Designing a minibinder for a Kribbella MORN repeat protein

A phenylalanine sat on a strand of our target, offering its broad, nonpolar ring to a partner. Around it lay leucine, methionine and proline, and farther along the site came a more polar stretch with aspartates and arginines. The target was a MORN repeat protein from Kribbella, and the binder was a miniprotein of 76 residues. All the structures and binding outcomes here were computed, not measured.

The target sequence: MSTTRRGTWHCARVNEGQEGSALRVPDSELEFGPDLVMHYRGQPFTGIAFDVMEDGTRSELSYVDGLQHGPARDWDASGRLRAEDFWRTNVRHGVSRTYDENGAVISEQWWDHDTRVNAPPSDE

The starting binder: MKRYFVPLFGGDPVVADEDELIEIVRELAEYEEFDAEEVIAKIREALKDEDKESWQVPVKLKYGPRTYIFLYQLLQ

Computed backbone of the complex, before any changes:
């Protein structure tokens, strides 16, 4: 399938390290807008959206310019990573993993621009 | 009759009314392996908030991190 995906440009714009200084907001303060991207206070959101559930589990999603980009992660109440996947401009791209309470991989799936594949996708 | 724009993960976005949306969620649940009825109940509850034009409904995946179904109400 060689349909042109010239649009990987937005992935390239991301870049330079979003360290611990990234803006972090509660997921409840974001709104999905008519331009089909996530907004924080009326602007496309760049940063980390977090949610803390009543049982102490936590979720984080990464955004750039209102599009999901970078890791998405869940932790259990003890702070152990239980699931993660990776996104590029609103599509899954890379590995999706879940972990048991000891950190061992329970499941592993690979995604190439939202298509489930049998091996790690090429680096595009 | 209210219609919603639903960008679906892994597929093309669709426009659906509430009944169509519910059937789409049931189909997604088979492929993505989440509890369809739990998510449908959350969708119905979220849509009761008529002061909003968009919603995000959490989805607990069996083999991945928590994700969301996003809904945007199309103006009539």
């Amino acid at each position: 399938m060689s349909t042109t995906r010239r649009g990987t440009w937005h992935c390239a714009r991301v870049n330079e390290g979003q360290e611990g200084s990234a803006l972090r907001v509660p997921d409840s303060e974001l709104e999905f807008g008519p331009d089909l991207v996530m907004h924080y206070r009326g602007q496309p959101f760049t940063g980390i959206a977090f949610d803390v559930m009543e049982d102490g589990t936590r979720s984080e999603l990464s955004y750039v310019d209102g599009l999901q980009h970078g890791p998405a992660r869940d932790w259990d109440a003890s702070g152990r990573l239980r699931a993660e996947d990776f996104w590029r401009t609103n599509v899954r791209h890379g590995v999706s993993r879940t972990y048991d309470e000891n950190g061992a991989v329970i499941s592993e799936q690979w995604w190439d621009h939202d298509t489930r594949v049998n091996a790690p996708p090429s680096d595009e | 009759m209210k219609r919603y724009f639903v960008p679906l993960f892994g597929g093309d976005p669709v426009v659906a009314d509430e009944d169509e949306l519910i059937e789409i969620v049931r189909e997604l649940a088979e492929y993505e392996e989440f509890d369809a009825e739990e998510v449908i109940a959350k969708i119905r509850e979220a849509l009761k908030d008529e002061d909003k034009e968009s919603w995000q409904v959490p989805v607990k995946l069996k083999y991945g991190p928590r994700t969301y179904i996003f809904l945007y109400q199309l103006l009539q």

That phenylalanine was target F32, and in the starting model the binder's P7, S54, F70 and Y72 gathered around it. Elsewhere, a binder loop carrying Y63, P65 and R66 lay across the target's strands, and binder E32 paired with target R92. Each variant was compared with its parent sequence, meaning the best design up to that point.

1. Y63→L, in a binder loop, was predicted to bind far worse than the parent sequence. The tyrosine had rested against target S107, whereas the leucine variant could not be placed reliably on the target. Leucine offered neither a flat ring nor a polar group, and either may have mattered beside that serine. The tyrosine stayed.

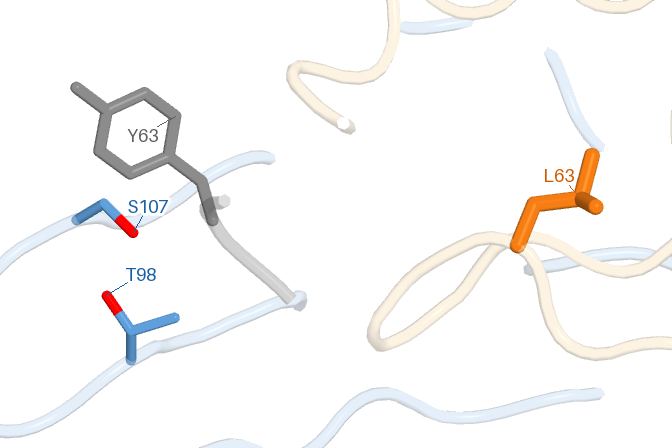
Y63→L, laid onto the parent's pose near target T98 and S107, with the old side chain in gray, the new one in orange and target residues in blue. In every panel, a dashed line is a polar contact in that particular model; some don't hold up in repeat predictions, and the text doesn't count them.

2. P7→I, in the binder's first strand, appeared to improve predicted binding. Both residues touched target F32, but branched isoleucine probably suited a strand better than proline did. Elsewhere, binder G11 gained a backbone-to-backbone hydrogen bond with target N90, while binder Q56 bonded to the backbone of target L30 and leaned on target M38. This variant became the parent sequence.

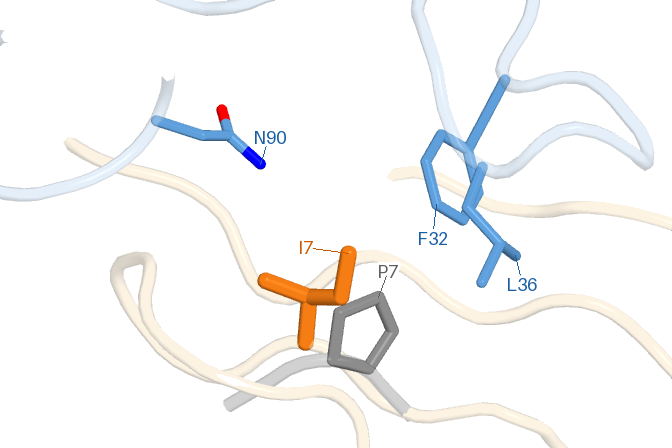
P7→I, with target F32, L36 and N90.

3. With P13→S, in a binder loop, the modelled interaction lost strength against the parent sequence. Proline had lain against target L36, but serine found no lasting partner, and the hydrogen bonds just gained by binder G11 and Q56 disappeared. A small polar side chain was presumably poor cover for a leucine. The proline was retained.

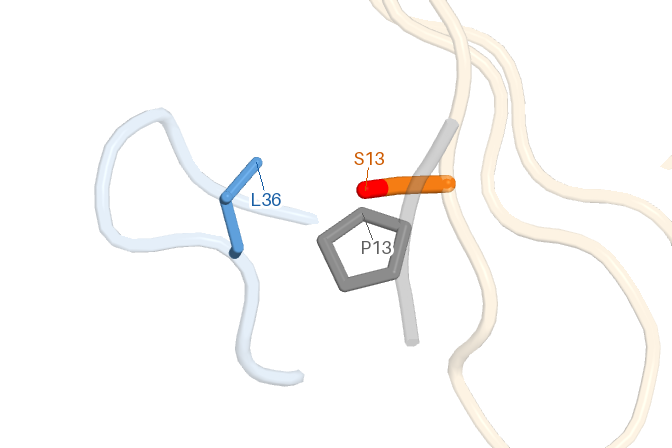
P13→S, with target L36.

4. Next to the parent sequence, the variant combining S54→L, K62→Y and Y72→W was predicted to bind far worse. On the binder's third strand, leucine still touched target F32 but lacked the hydroxyl that had bonded to its backbone. On the fourth, tryptophan kept target P34 while letting go of F32 and G33. Binder loop position 62 only grazed target T98 either way. The whole binder also shifted, so no single mutation could be blamed, and none was kept.

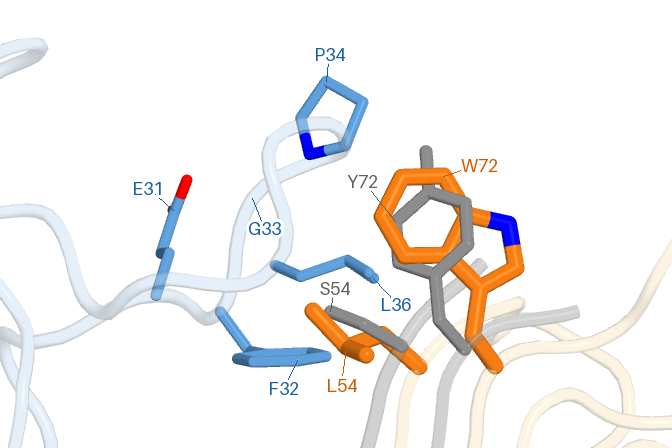
Y72→W and S54→L, with target E31, F32, G33, P34 and L36.

5. P65→Q appeared to impair predicted binding severely. This binder loop proline had nestled against the target strands at A72 to D74 and A83 to D85. With glutamine, no convincing arrangement of the complex emerged. A long, flexible, polar side chain plausibly sacrificed both the ring's compact fit and its restraint on the loop. The variant was dropped.

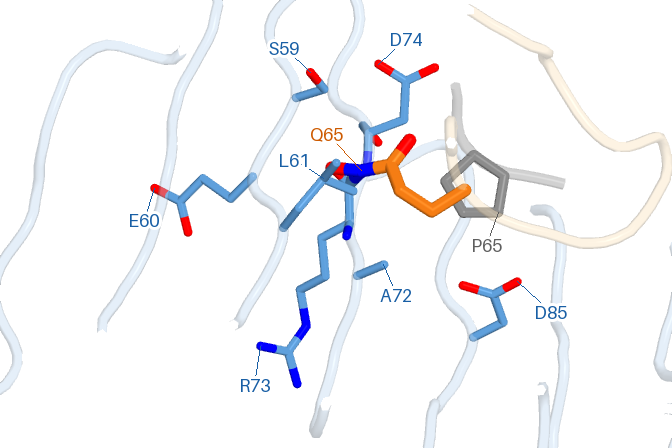
P65→Q, with target residues including A72, R73, D74 and D85.

6. With Y72→W alone, the computed interaction was much weaker than that of the parent sequence. Tryptophan still met target F32 and P34 but no longer G33. Binder Q56 traded target L30 and M38 for D27, and binder R66 lost its salt bridge to target D51. The larger ring seemed to fit this corner badly, and it did harm without its companions from variant 4. The tyrosine remained.

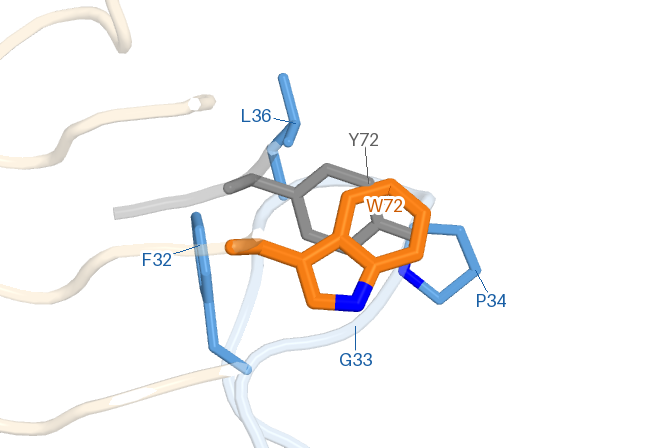
Y72→W, with target F32, G33, P34 and L36.

7. The F9→Q variant, altered in a binder loop, was expected to bind far worse than the parent sequence. Phenylalanine had only brushed target W87, R92 and D114, while glutamine made a hydrogen bond to target Q68. However, binder F5 came off target L36, and the backbone bond to target N90 moved from binder G11 to G10. Perhaps the ring had helped seat the loop in a way the new bond could not. The mutation was discarded.

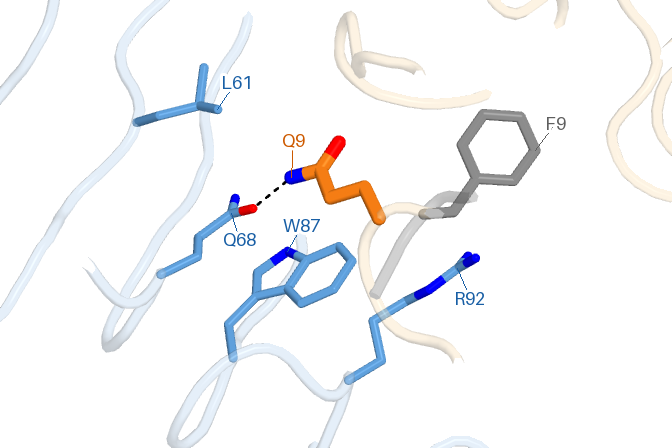
F9→Q, with target L61, Q68, W87 and R92.

8. F9→Q together with Y72→I appeared to weaken modelled binding greatly. The binder gave up one aromatic ring near target W87 and R92 and another against target F32, G33 and P34, and its placement became uncertain. Since F9→Q had been very costly alone, the isoleucine's share could not be judged. The parent sequence stood.

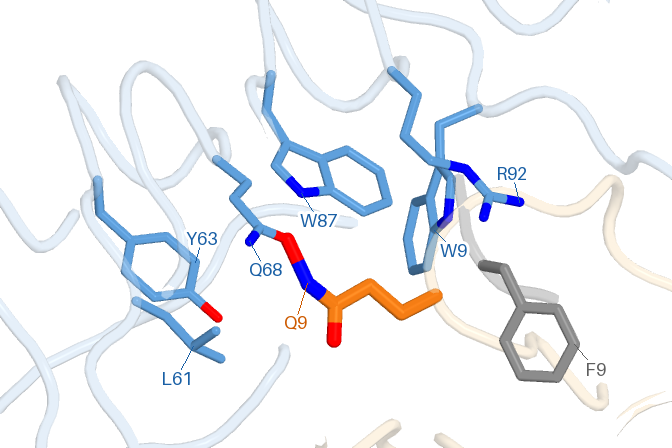
F9→Q in the double variant, with target residues including Q68, W87 and R92.

9. With D12→E and Y63→H, both in binder loops, the predicted interaction gained strength over the parent sequence. Position 12 had no stable target contact before or after. Histidine kept the tyrosine's contact with target S107, added a hydrogen bond to it and reached target Q109, while its backbone bonded to target S96. A compact polar ring seemed well matched to this patch, although its effect was never isolated. Both mutations were carried forward.

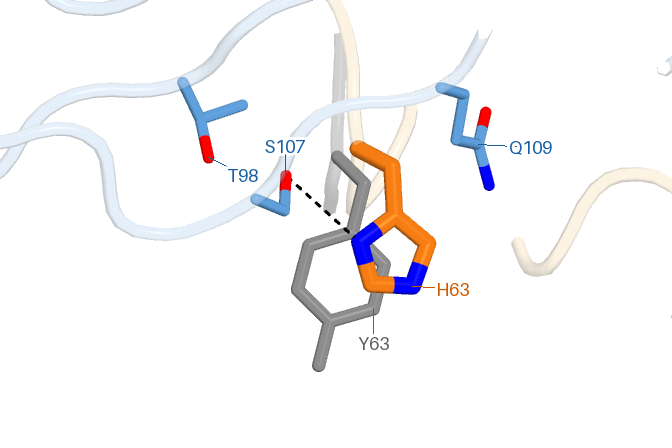
Y63→H, with target T98, S107 and Q109.

10. Compared with that new parent sequence, the F5→A, K42→Q and I43→L variant was predicted to bind better. On the binder's first strand, alanine touched target L36, as phenylalanine had. Positions 42 and 43, in the binder's second helix, had no persistent contact with the target, and binder R66 actually lost its salt bridge to target D51. The contacts did not explain the gain. All three mutations were kept.

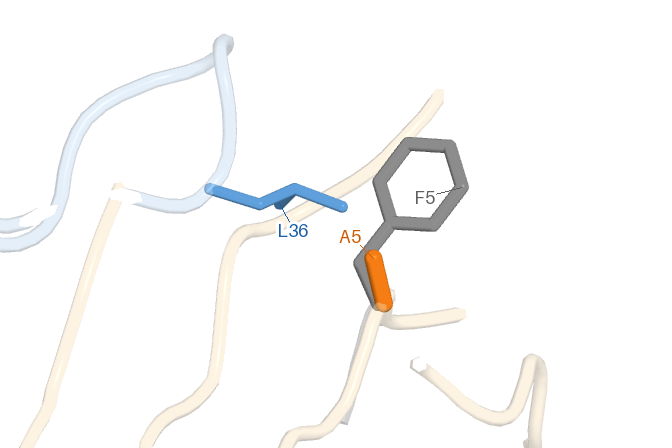
F5→A, with target L36.

11. P65→N appeared to impair computed binding. Asparagine held on to target A72 and D85, adding a backbone hydrogen bond to the latter, but surrendered the rest of the proline's footprint. Binder H63 and G11 lost their backbone bonds to target S96 and N90, respectively. Binder R66 and Y68 regained polar contacts with target D51, which evidently did not compensate. The proline stayed.

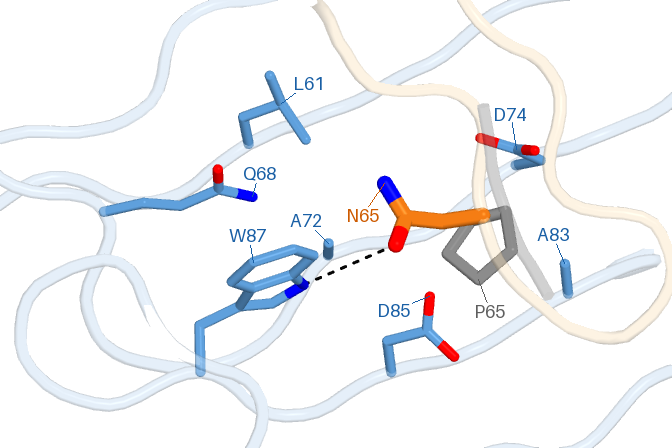
P65→N, with target residues including A72, D74, A83 and D85.

12. With E32→Q and L71→N, the modelled interaction lost a great deal of strength against the parent sequence. The binder's loop glutamate had formed a salt bridge with target R92, while L71, on its fourth strand, had scarcely reached target F32. The variant had no dependable bound position. Losing the charge may have hurt, or asparagine may have unsettled the strand, but this pair could not separate those ideas. Neither mutation was adopted.

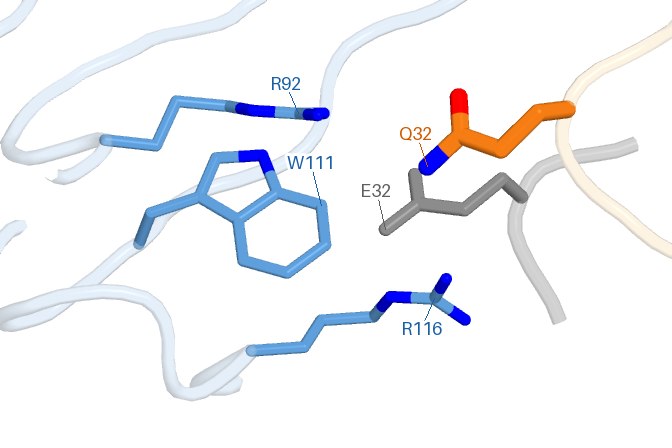
E32→Q, with target R92, W111 and R116.

13. Beside the parent sequence, the Q56→I and P65→A variant was predicted to bind far worse. On the binder's third strand, isoleucine exchanged a hydrogen bond to target D27 for nonpolar contact with target M38. Alanine touched target A72, R73 and A83 and bonded through its backbone to D85, but covered less than proline had. As in variant 11, the bonds to target S96 and N90 vanished while the salt bridge to target D51 returned. Either mutation could have been responsible, and both were set aside.

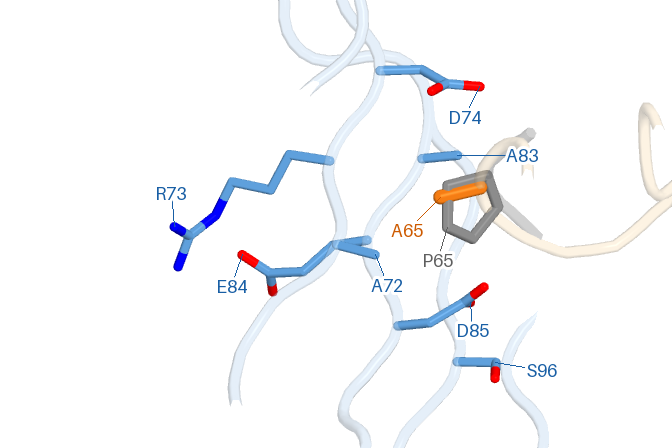
P65→A, with target A72 to D74, A83 to D85 and S96.

14. P65→W appeared to reduce predicted binding sharply. Where proline had fitted closely against the target's strands, tryptophan left the binder without a credible docking. Extra nonpolar bulk was apparently no substitute for a small, rigid ring, and the parent sequence was unchanged.

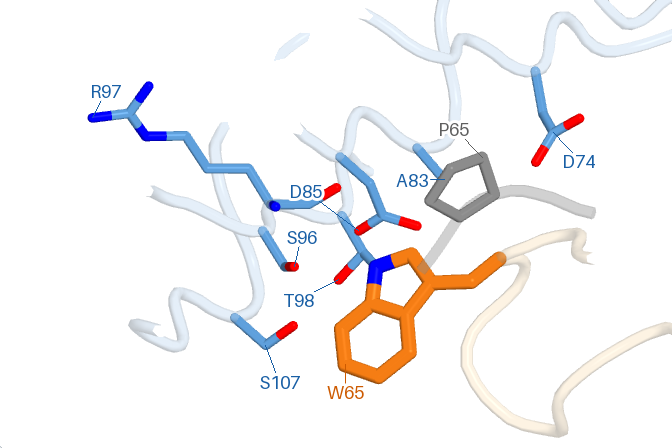
P65→W, with target residues including D74, A83, D85 and S96.

15. With G10→Y and Y68→L, the computed interaction fell far below that of the parent sequence. The binder's loop glycine had skimmed target W87, N90 and D114, and its fourth-strand tyrosine had rested on target L61. No trustworthy complex was found for the variant. Crowding in the loop and loss of the strand's aromatic ring were both possible causes. Neither mutation went forward.

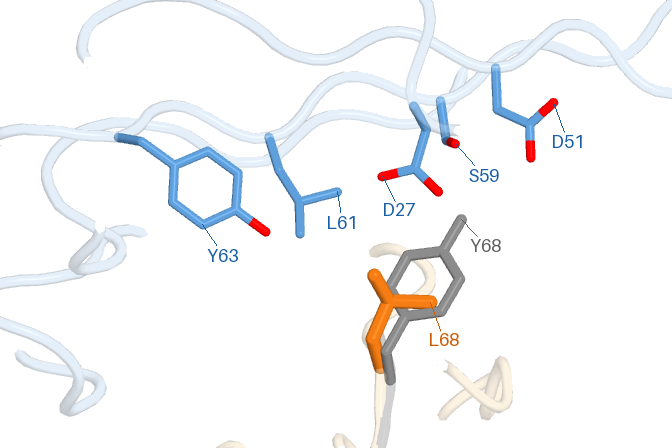
Y68→L, laid onto the parent's pose, with target D27, D51, S59, L61 and Y63.

16. Next to the parent sequence, the E32→N variant was predicted to bind better. The binder's salt bridge to target R92 became a hydrogen bond, and binder F9 now settled against that arginine. Binder G10 gained a backbone bond to target D114 and binder E33 bonded to target Q109, though binder G11 released target N90. The shorter, neutral side chain may have let these loops sit more comfortably. A charge was thus unnecessary here, which cast some suspicion on L71→N in variant 12. The mutation was kept.

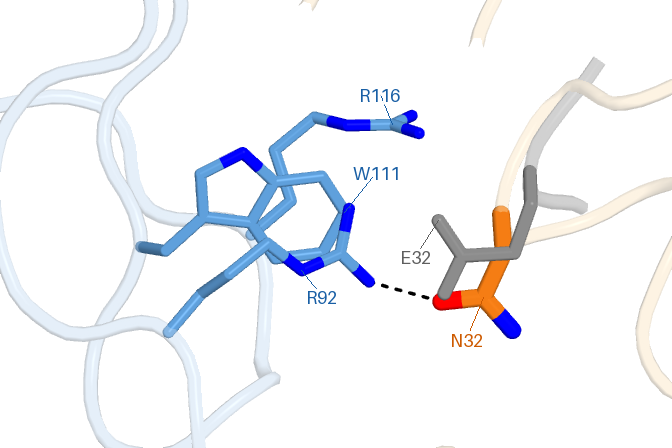
E32→N, with target R92, W111 and R116.

Variant 16 was the best design overall, carrying F5→A, P7→I, D12→E, E32→N, K42→Q, I43→L and Y63→H. It was predicted to bind far better than the starting binder, and its interface was modelled with confidence.

The final sequence: MKRYAVILFGGEPVVADEDELIEIVRELAEYNEFDAEEVIAQLREALKDEDKESWQVPVKLKHGPRTYIFLYQLLQ

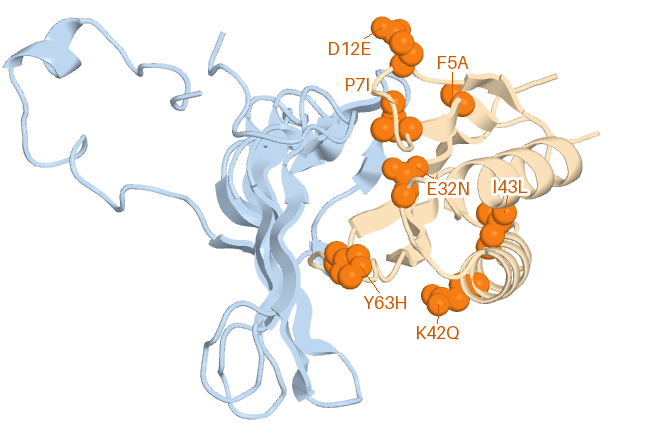
The whole final complex, with the target in pale blue, the binder in pale orange and the side chains that differ from the start as orange spheres.

So what did this target want? Around target F32, the predictions favored a nonpolar and aromatic cluster of binder I7, F70 and Y72, with binder P13 and A5 against target L36. Polar side chains flanked it, binder S54 bonding to the backbone of target F32 and binder Q56 to target D27, although neither was tested alone. Against the target strands bearing A72 and A83, they favored proline at binder position 65 over every replacement tried.

On the polar side, the predictions favored a ring capable of hydrogen bonding at binder position 63, with histidine in the best design. Beside target R92, they favored a short neutral amide at binder position 32 and phenylalanine at 9, while binder Y31 and E33 engaged target R116. They argued against leucine at binder position 63, tryptophan at 72, glutamine at 9 and serine at 13. Nor did they consistently reward salt bridges: two improved variants gave one up, and variants that recovered one while losing the fit of binder P65 fared worse.